The target is an HTH luxR-type domain-containing protein from Ignavibacteriota.

Target sequence: MLKRITSLSFSLSKSIIKYFRRKKYGRISPQQELSDLEKKILEEISVGKSYHTIADELSITSDDVQKHIRIIYEKLQKKEK

Starting antibody Fv (heavy chain HC and light chain LC, each numbered sequentially): VH: EVKLLESGPGLVQPSQTLSLTCTVSGFSLTDLGVSWVRQPPGKGLEWIAAIYNDGNTDYNSALKSRLSINRDTSKSQVFLKMNSLQTEDTAIYFCTRLLLLGQLDYWGPGTMVTVSS VL: DIQMTQSPPSLSASLGDKVTITCQASQDIDGFLAWYQQKPGKAPRQLIRYSSFSALGTPSRFSGSGSGRDFSFSISNVASEDIASYYCLQVYDGLTFGAGTKLEIK

Modelled complex:
């Protein structure tokens, strides 16, 4: 259950930091654009909230949070190809 | 209950290699990482190294050439090695639990390492 | 490499005072900064994460603010249990602690 998300923690941390840098300097491509839900989840994990807390606040399951984090990670990685 | 505990030699000589172990309980090393932070007597905190849940590592650039961090997930242990010790490496060495975005939430009590001839 | 300039290096306060500690980053780190308290002889404890969000169990009299390069940490209504050293930590690129601020009660 948690293994997919925890196995991406190093890369996810780096990708989140890169995303905020690119966003601040207006360098987000259309393919990297996050949905409103994805932006909310990214903001919540950026302030250190647990996935369980995020799930409760958004009225979704912890599995749904994990799926969205995976989608966010994949969108953030597209430019590095 | 989350716990981290450092163990090490206490006293080592200059030019030798330091070997430290962090034993963790209350979480799995496959779920969360561990970081090492040191503090020379009377001085501030200095980040040393991290090993993430996926086995990726990161090091303080000033120390990187002398450092190696490894783990044994089945024993819940993280290992730090530091080569070519000098007297300025004298410090309390802490291990701490590493969360997403570099957060260090639980800390061990630290172990004192003295480098002296 | 990101440098963190923390000031002041030491502070002396009376009980009930409000004190403020600052950290300045050598580059824009957005809000990727945390604050730690270390009481004498103890391991550090995280108080604030992502510049202004309280960690679990942080008393409300501790607060943080700032973004970009300039960050502040405040203790309102200083109490004797607040005798400690305080450190900022940037987590934007690697990890870098500030030099620390030692708080004493006069």
């Amino acid at each position: 259950m948690l293994k997919r998300i925890t196995s991406l923690s190093f890369s996810l941390s780096k990708s989140i930091i890169k995303y905020f840098r690119r966003k601040k300097y207006g360098r987000i491509s259309p393919q990297q654009e996050l949905s409103d839900l994805e932006k909310k989840i990214l903001e919540e994990i950026s302030v250190g909230k647990s996935y369980h807390t995020i799930a409760d606040e958004l009225s979704i399951t912890s599995d749904d949070v994990q799926k969205h984090i995976r989608i966010i990670y994949e969108k953030l990685q597209k430019k590095e190809k | 209950e989350v716990k981290l505990l450092e163990s090490g030699p206490g006293l080592v000589q200059p030019s030798q290699t330091l070997s430290l172990t962090c034993t963790v309980s209350g979480f799995s090393l496959t779920d969360l990482g561990v970081s090492w932070v040191r503090q020379p007597p009377g001085k501030g905190l200095e980040w040393i190294a991290a090993i993430y849940n996926d086995g990726n590592t990161d090091y303080n650039s000033a120390l990187k050439s002398r450092l190696s961090i490894n783990r044994d997930t089945s024993k819940s242990q993280v290992f730090l090695k530091m080569n070519s010790l000098q007297t300025e490496d004298t410090a309390i060495y802490f291990c701490t639990r590493l969360l997403l975005l570099g957060q260090l939430d639980y800390w061990g009590p630290g172990t004192m390492v003295t480098v002296s001839s | 490499d990101i440098q963190m300039t923390q000031s002041p290096p030491s502070l002396s306060a009376s009980l009930g005072d409000k004190v403020t500690i600052t950290c300045q980053a050598s580059q824009d780190i957005d809000g990727f900064l945390a604050w730690y308290q270390q009481k004498p002889g103890k391991a550090p404890r995280q108080l604030i994460r992502y510049s202004s969000f309280s960690a679990l169990g942080t008393p409300s009299r501790f607060s943080g603010s700032g973004s970009g390069r300039d960050f502040s940490f405040s203790i309102s209504n200083v109490a004797s249990e607040d005798i400690a050293s305080y450190y900022c930590l940037q987590v934007y690129d690697g990890l870098t602690f500030g030099a620390g601020t030692k708080l004493e009660i006069k």

All structures here are predicted, and every binding outcome is inferred from them rather than measured.

## Trial 1: LC F32M

With LC F32M in place, the binder is predicted to underperform the incumbent, here the starting design. LC Phe32, in CDR-L1, rests against target Ile17 and Phe20, whereas the methionine variant cannot be placed reliably. A flat ring may suit this hydrophobic patch better than a flexible chain.

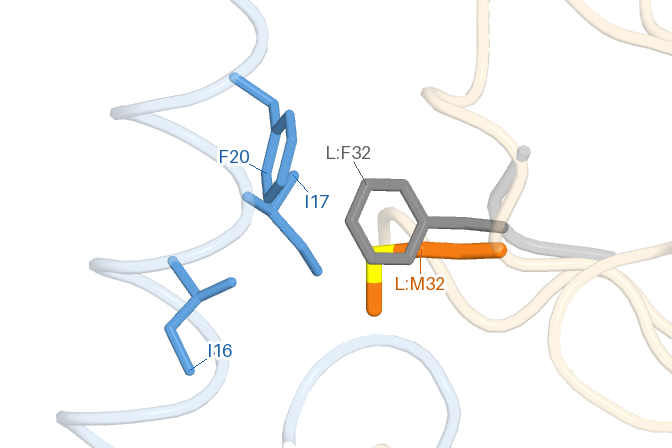
LC F32M, overlaid on the incumbent's pose near target Ile17 and Phe20, with the old side chain gray, the new one orange and target residues blue. Here and below, any dashes link polar atoms that lie close in one sampled model; the text goes by what most predictions agree on, which may be fewer bonds.

## Trial 2: HC L101E

The HC L101E variant has lower predicted affinity than the incumbent. HC Leu101, in CDR-H3, hydrogen-bonds through its backbone to target Ser13 and nestles against Ser13, Ile16 and Ile17. Glutamate yields no dependable pose, plausibly because it replaces a well-fitted nonpolar side chain with a charge.

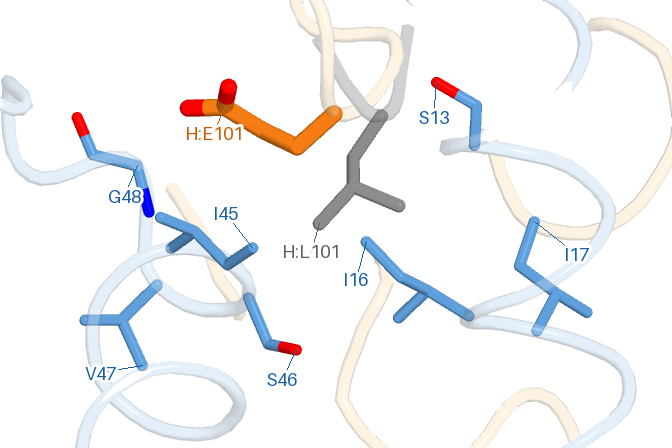
HC L101E, overlaid on the incumbent's pose near target Ser13, Ile16 and Ile17.

## Trial 3: HC D54L

When HC D54L is introduced, predicted binding weakens. HC Asp54, in CDR-H2, lies against target Ser7, and with leucine the binding mode becomes uncertain. An acidic group may be useful facing this basic target, although the aspartate forms no salt bridge.

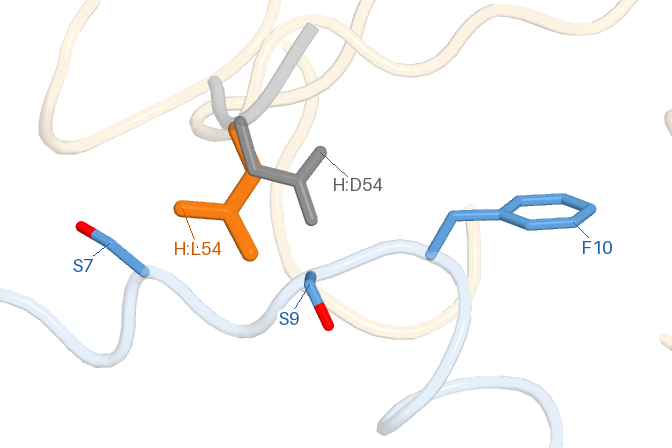
HC D54L beside target Ser7, Ser9 and Phe10.

## Trial 4: LC Y50F

The binder bearing LC Y50F is predicted to perform like the incumbent. LC Tyr50, in CDR-L2, only grazes target Phe20 and Ser46, while phenylalanine settles against Ser46 and Val47. The hydroxyl seems dispensable, but the closer contact brings no clear gain, and tyrosine stays.

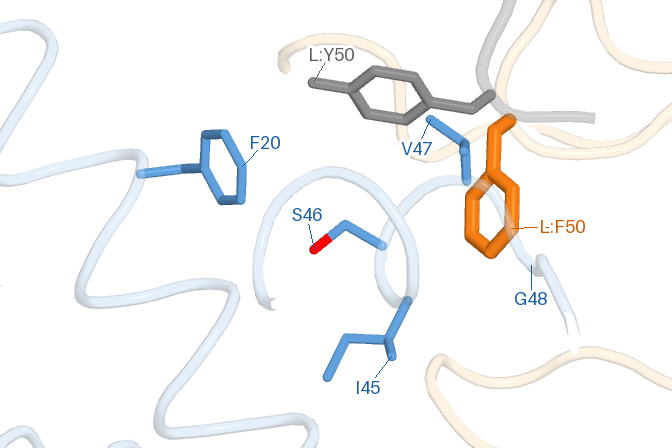
LC Y50F near target Phe20, Ser46 and Val47.

## Trial 5: LC D30S and LC Y92K

Adding LC D30S and LC Y92K should make binding weaker. LC Asp30, in CDR-L1, brushes target Phe20, and LC Tyr92, in CDR-L3, covers Ile17. The double variant has no reliable pose. Losing the ring over Ile17 is a plausible cause, but the two changes are not separated.

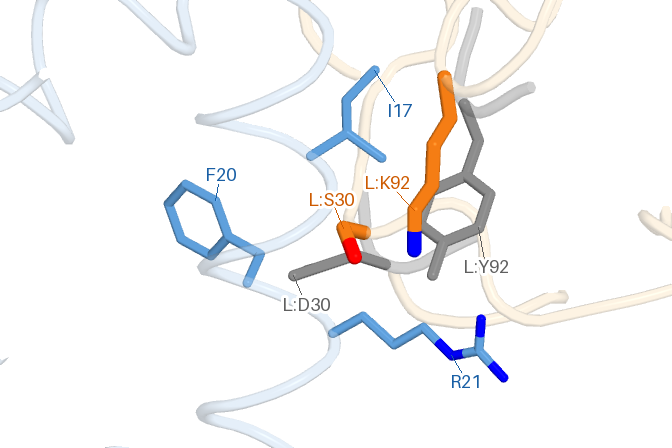
LC D30S and LC Y92K, overlaid on the incumbent's pose near target Ile17, Phe20 and Arg21.

## Trial 6: LC F32R

Given LC F32R, the binder is expected to bind worse. The phenylalanine's contacts with target Ile17 and Phe20 give way to an uncertain pose. Arginine, like methionine, lacks an aromatic ring, and it also brings charge to a nonpolar patch.

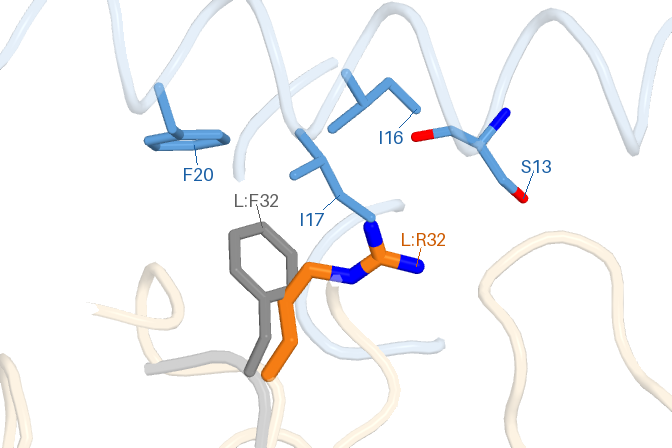
LC F32R, overlaid on the incumbent's pose near target Ile16, Ile17 and Phe20.

## Trial 7: LC D28W and LC Y50H

With LC D28W and LC Y50H in place, the binder is predicted to outbind the incumbent by a wide margin, and both changes are kept. In CDR-L1, LC Asp28 gives up a salt bridge to target Lys24, and tryptophan lies against Phe20 and Lys24 instead. LC His50 meets target Ser46 and Val47, and the framework residue LC Arg49 gains contact with Gly48.

A broad indole may bury enough surface to outweigh an exposed ion pair. LC Phe50 reached the same residues as histidine without benefit, which hints at the tryptophan, but neither change is tested alone.

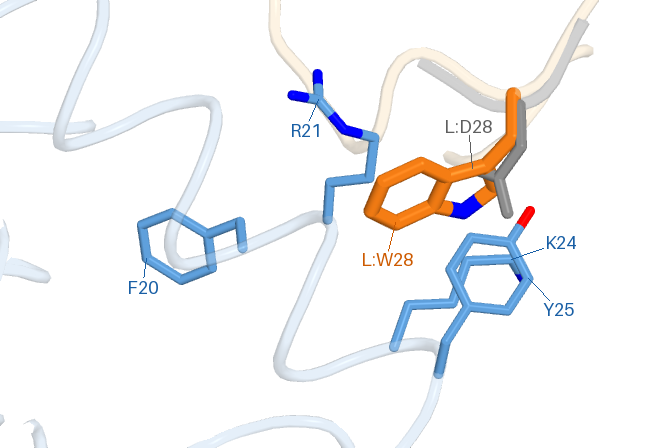
LC D28W beside target Phe20, Arg21, Lys24 and Tyr25.

## Trial 8: HC L101I

The HC L101I variant shows decreased predicted affinity. Isoleucine keeps the backbone hydrogen bond to target Ser13 and touches Ser13, Ile16, Ile17 and Ser46, as leucine now does. The contacts do not explain the loss, though branching nearer the backbone may fit less comfortably.

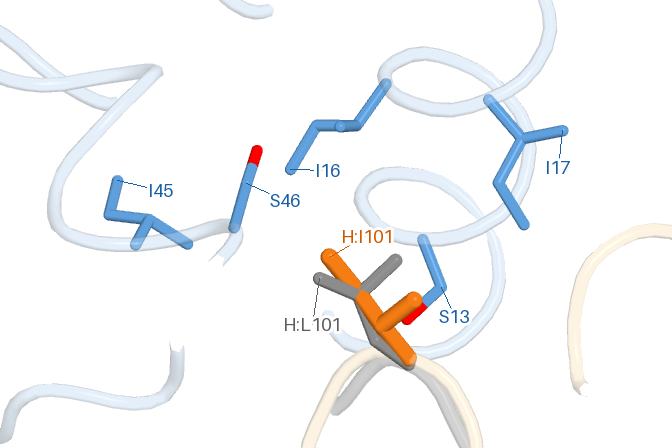
HC L101I among target Ser13, Ile16, Ile17 and Ser46.

## Trial 9: LC F32I

When LC F32I is introduced, predicted binding is greatly weakened. LC Phe32 still sits on target Ile17 and Phe20 in the incumbent, but the isoleucine variant cannot be positioned with confidence. Alongside methionine and arginine, this suggests that the site needs a ring and that hydrophobicity alone is insufficient.

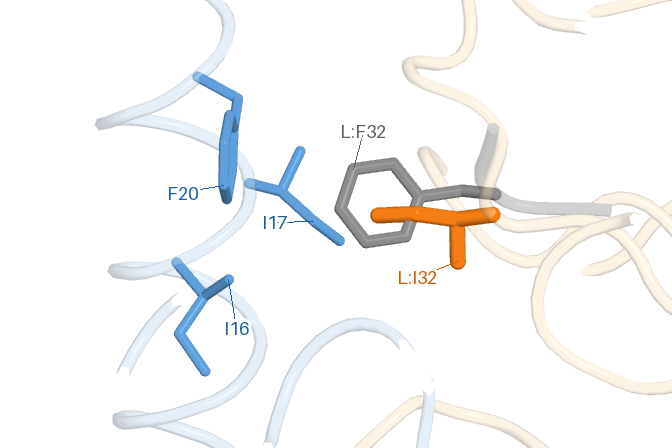
LC F32I, overlaid on the incumbent's pose near target Ile16, Ile17 and Phe20.

## Trial 10: HC N56L

The binder bearing HC N56L performs like the incumbent in the prediction. Asparagine and leucine at this CDR-H2 position both lean on target Phe10, so the contact seems indifferent to polarity. The change is not kept.

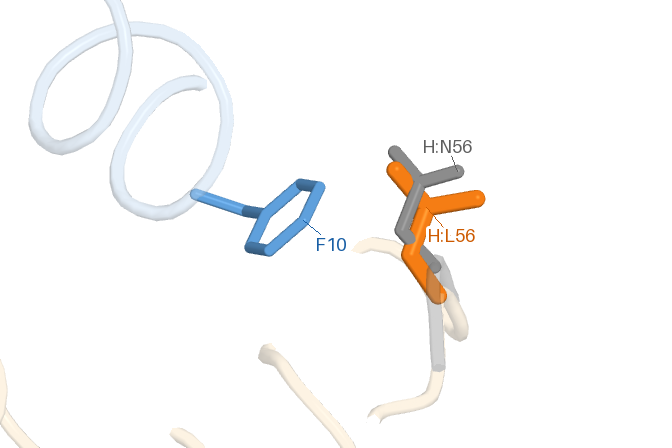
HC N56L beside target Phe10.

## Trial 11: HC D31E and LC Y92L

Adding HC D31E and LC Y92L should make binding much weaker. HC Asp31, in CDR-H1, only skims target Thr6 and Ser9, while LC Tyr92 presses on Ile17. No trustworthy pose emerges for the pair, and this trial alone cannot apportion the loss.

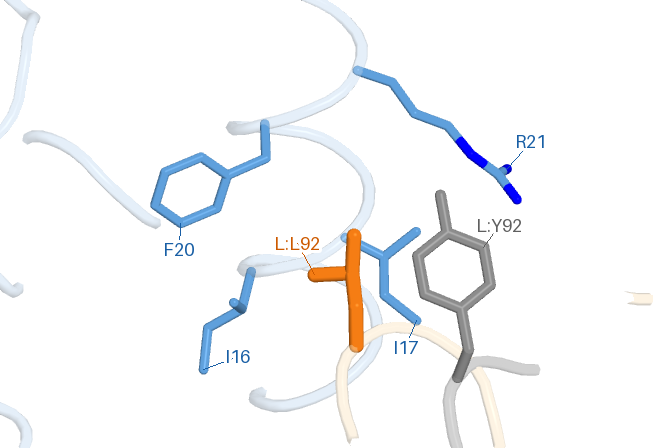
LC Y92L near target Ile17, Phe20 and Arg21.

## Trial 12: HC D31E

Given HC D31E alone, the binder is expected to bind no differently, and aspartate stays. Glutamate keeps the charge and remains peripheral, brushing target Thr6 and Ser7. The preceding loss therefore points to LC Y92L, alone or in combination, consistent with a preference for a ring over target Ile17.

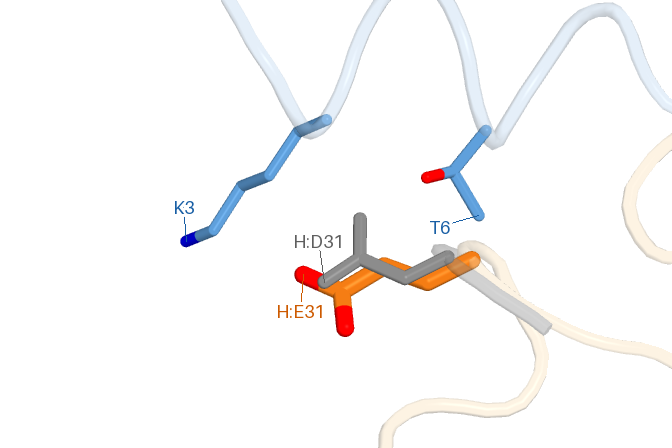
HC D31E near target Lys3 and Thr6.

## Trial 13: HC D54N and LC F53M

With HC D54N and LC F53M in place, the binder is predicted to fall far below the incumbent. HC Asp54 now lightly touches target Ser7, Phe10 and Ser11, and LC Phe53, in CDR-L2, rests on Val47. The variant removes a charge and a ring at once, and its pose is unresolved.

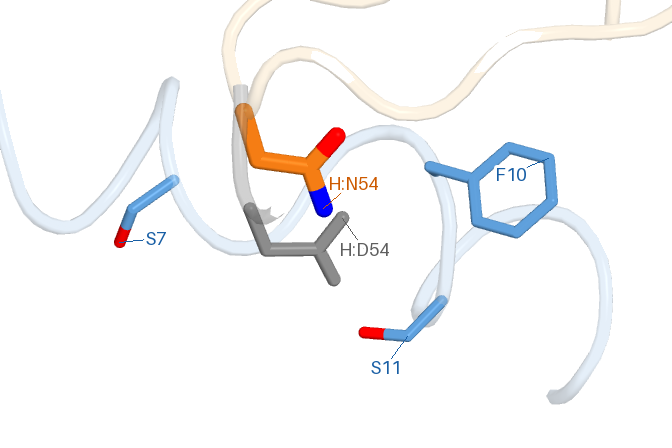
HC D54N near target Ser7, Phe10 and Ser11.

## Trial 14: LC F53M

The LC F53M variant matches the incumbent in predicted affinity and is not kept. Methionine preserves the contact with target Val47 and also reaches Lys49. This implicates HC D54N in the preceding loss. Both leucine and asparagine remove that aspartate's charge, which may matter more than its light contacts suggest.

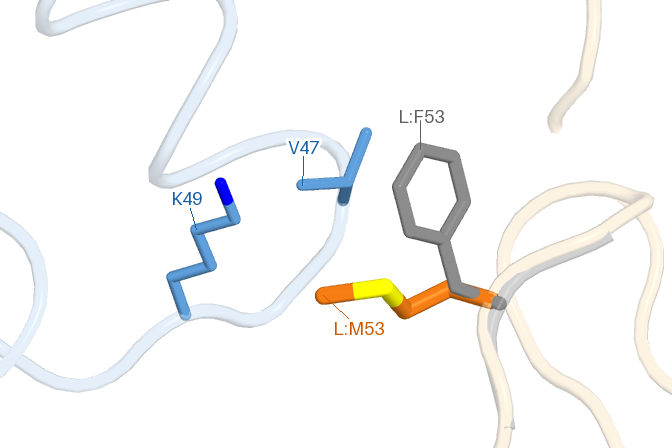
LC F53M beside target Val47 and Lys49.

## Trial 15: HC G102F

When HC G102F is introduced, predicted binding improves, and the variant becomes the incumbent. HC Gly102, in CDR-H3, has no consistent target contact, whereas phenylalanine lies against target Phe10, Ser13, Lys14 and Ile17. The ring probably fills vacant space along the helix face. Hydrogen bonds also appear from HC Asp31 to target Thr6 and from HC Asn53 to the backbone of target Phe10.

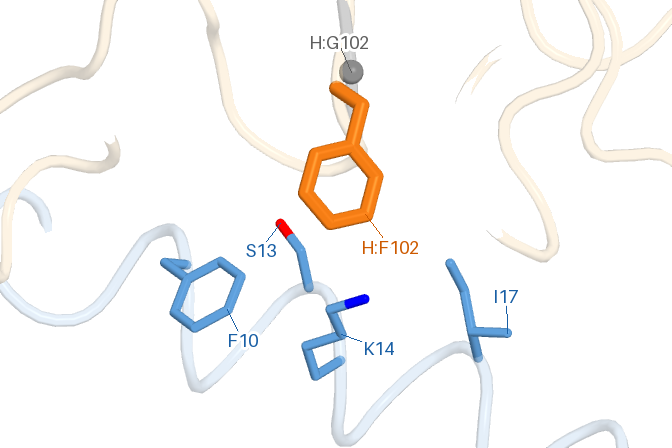
HC G102F among target Phe10, Ser13, Lys14 and Ile17.

## Trial 16: HC L100N and HC L101I

The binder bearing HC L100N and HC L101I is predicted to underperform the incumbent. HC Leu100 touches target Ser9, Leu12, Ser13 and Ile45, but asparagine reaches only Leu8. HC Ile101 retains Ser13 and Ile16 while losing Ile17, Ser46 and the backbone hydrogen bond. HC Asp31 loses its hold on target Thr6 and HC Asn53 its bond to Ser9, although LC Phe32 gains Ser46. CDR-H3 seems less well seated, but HC L101I was already unfavorable alone, so the asparagine's share is unknown.

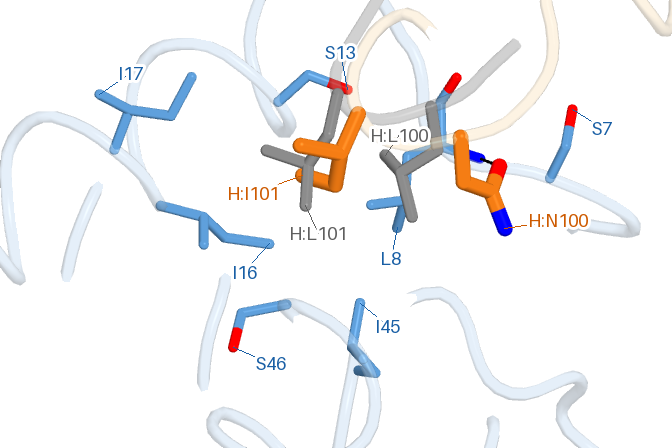
HC L100N and HC L101I near target Leu8, Ser13, Ile16 and Ile45.

## Trial 17: LC S54L

Adding LC S54L should make binding tighter, and the change is carried forward. Neither serine nor leucine at this CDR-L2 position makes sustained contact with the target, so the contacts leave the gain unexplained. An indirect effect on the loop is possible.

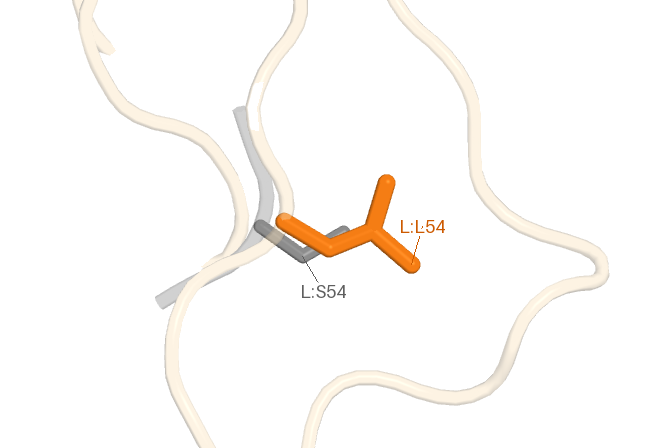
LC S54L, with no target residue close enough to draw.

## Trial 18: HC N53H

Given HC N53H, the binder is expected to bind worse. HC Asn53, in CDR-H2, hydrogen-bonds to target Ser9 and the backbone of Ser7 and Phe10. Histidine touches Ser7 through Phe10 and bonds to the backbone of Ser7 and Leu8, but loses the bonds to Ser9 and Phe10. The compact amide probably matches this polar geometry better.

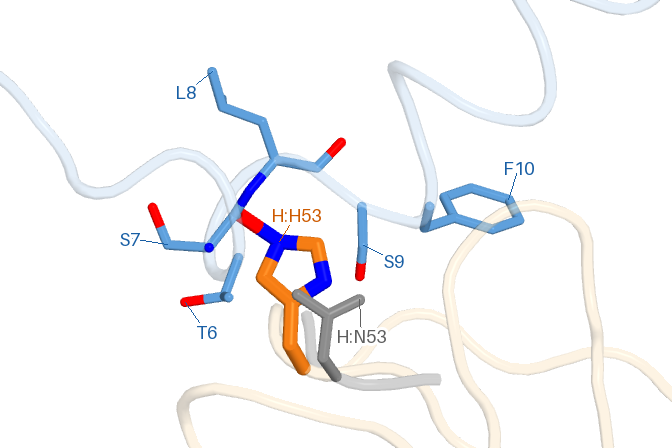
HC N53H beside target Ser7, Leu8, Ser9 and Phe10.

## The final design

The best design, from trial 17, carries HC G102F with LC D28W, Y50H and S54L. It has a confidently modelled interface and is predicted to bind far better than the starting design.

Final sequence: VH: EVKLLESGPGLVQPSQTLSLTCTVSGFSLTDLGVSWVRQPPGKGLEWIAAIYNDGNTDYNSALKSRLSINRDTSKSQVFLKMNSLQTEDTAIYFCTRLLLLFQLDYWGPGTMVTVSS VL: DIQMTQSPPSLSASLGDKVTITCQASQWIDGFLAWYQQKPGKAPRQLIRHSSFLALGTPSRFSGSGSGRDFSFSISNVASEDIASYYCLQVYDGLTFGAGTKLEIK

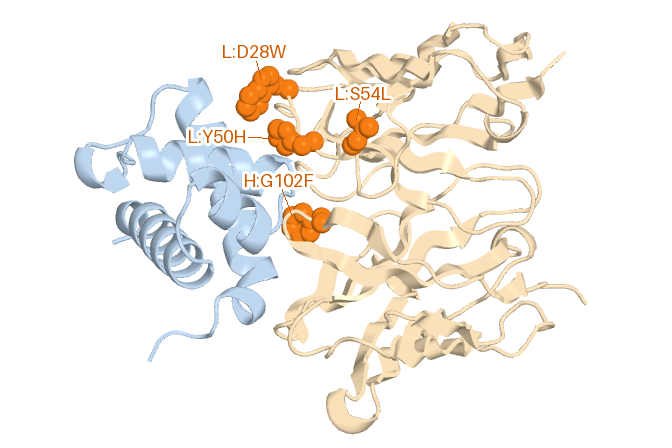
The final complex, with the target pale blue, the binder pale orange and side chains that differ from the start as orange spheres.

## What the target wants

The predictions favor nonpolar and aromatic coverage of the target helix from Phe10 to Lys24. At the center, that means leucine at HC 101, phenylalanine at HC 102 and LC 32, and probably leucine at HC 100 and tyrosine at LC 92. Tryptophan at LC 28, against target Lys24, and histidine at LC 50, against Ser46 and Val47, are favored as a pair. Leucine at LC 54 helps without direct contact.

Near target Ser7 to Phe10, the models prefer small polar side chains: asparagine at HC 53 for its hydrogen bonds, and aspartate at HC 54. HC 31, HC 56 and LC 53 tolerate the replacements tried. The predictions argue against replacing the rings over target Ile17 and Phe20, putting charge or an early branch at HC 101, neutralizing HC Asp54, or trading the hydrogen bonds of HC Asn53 for bulk.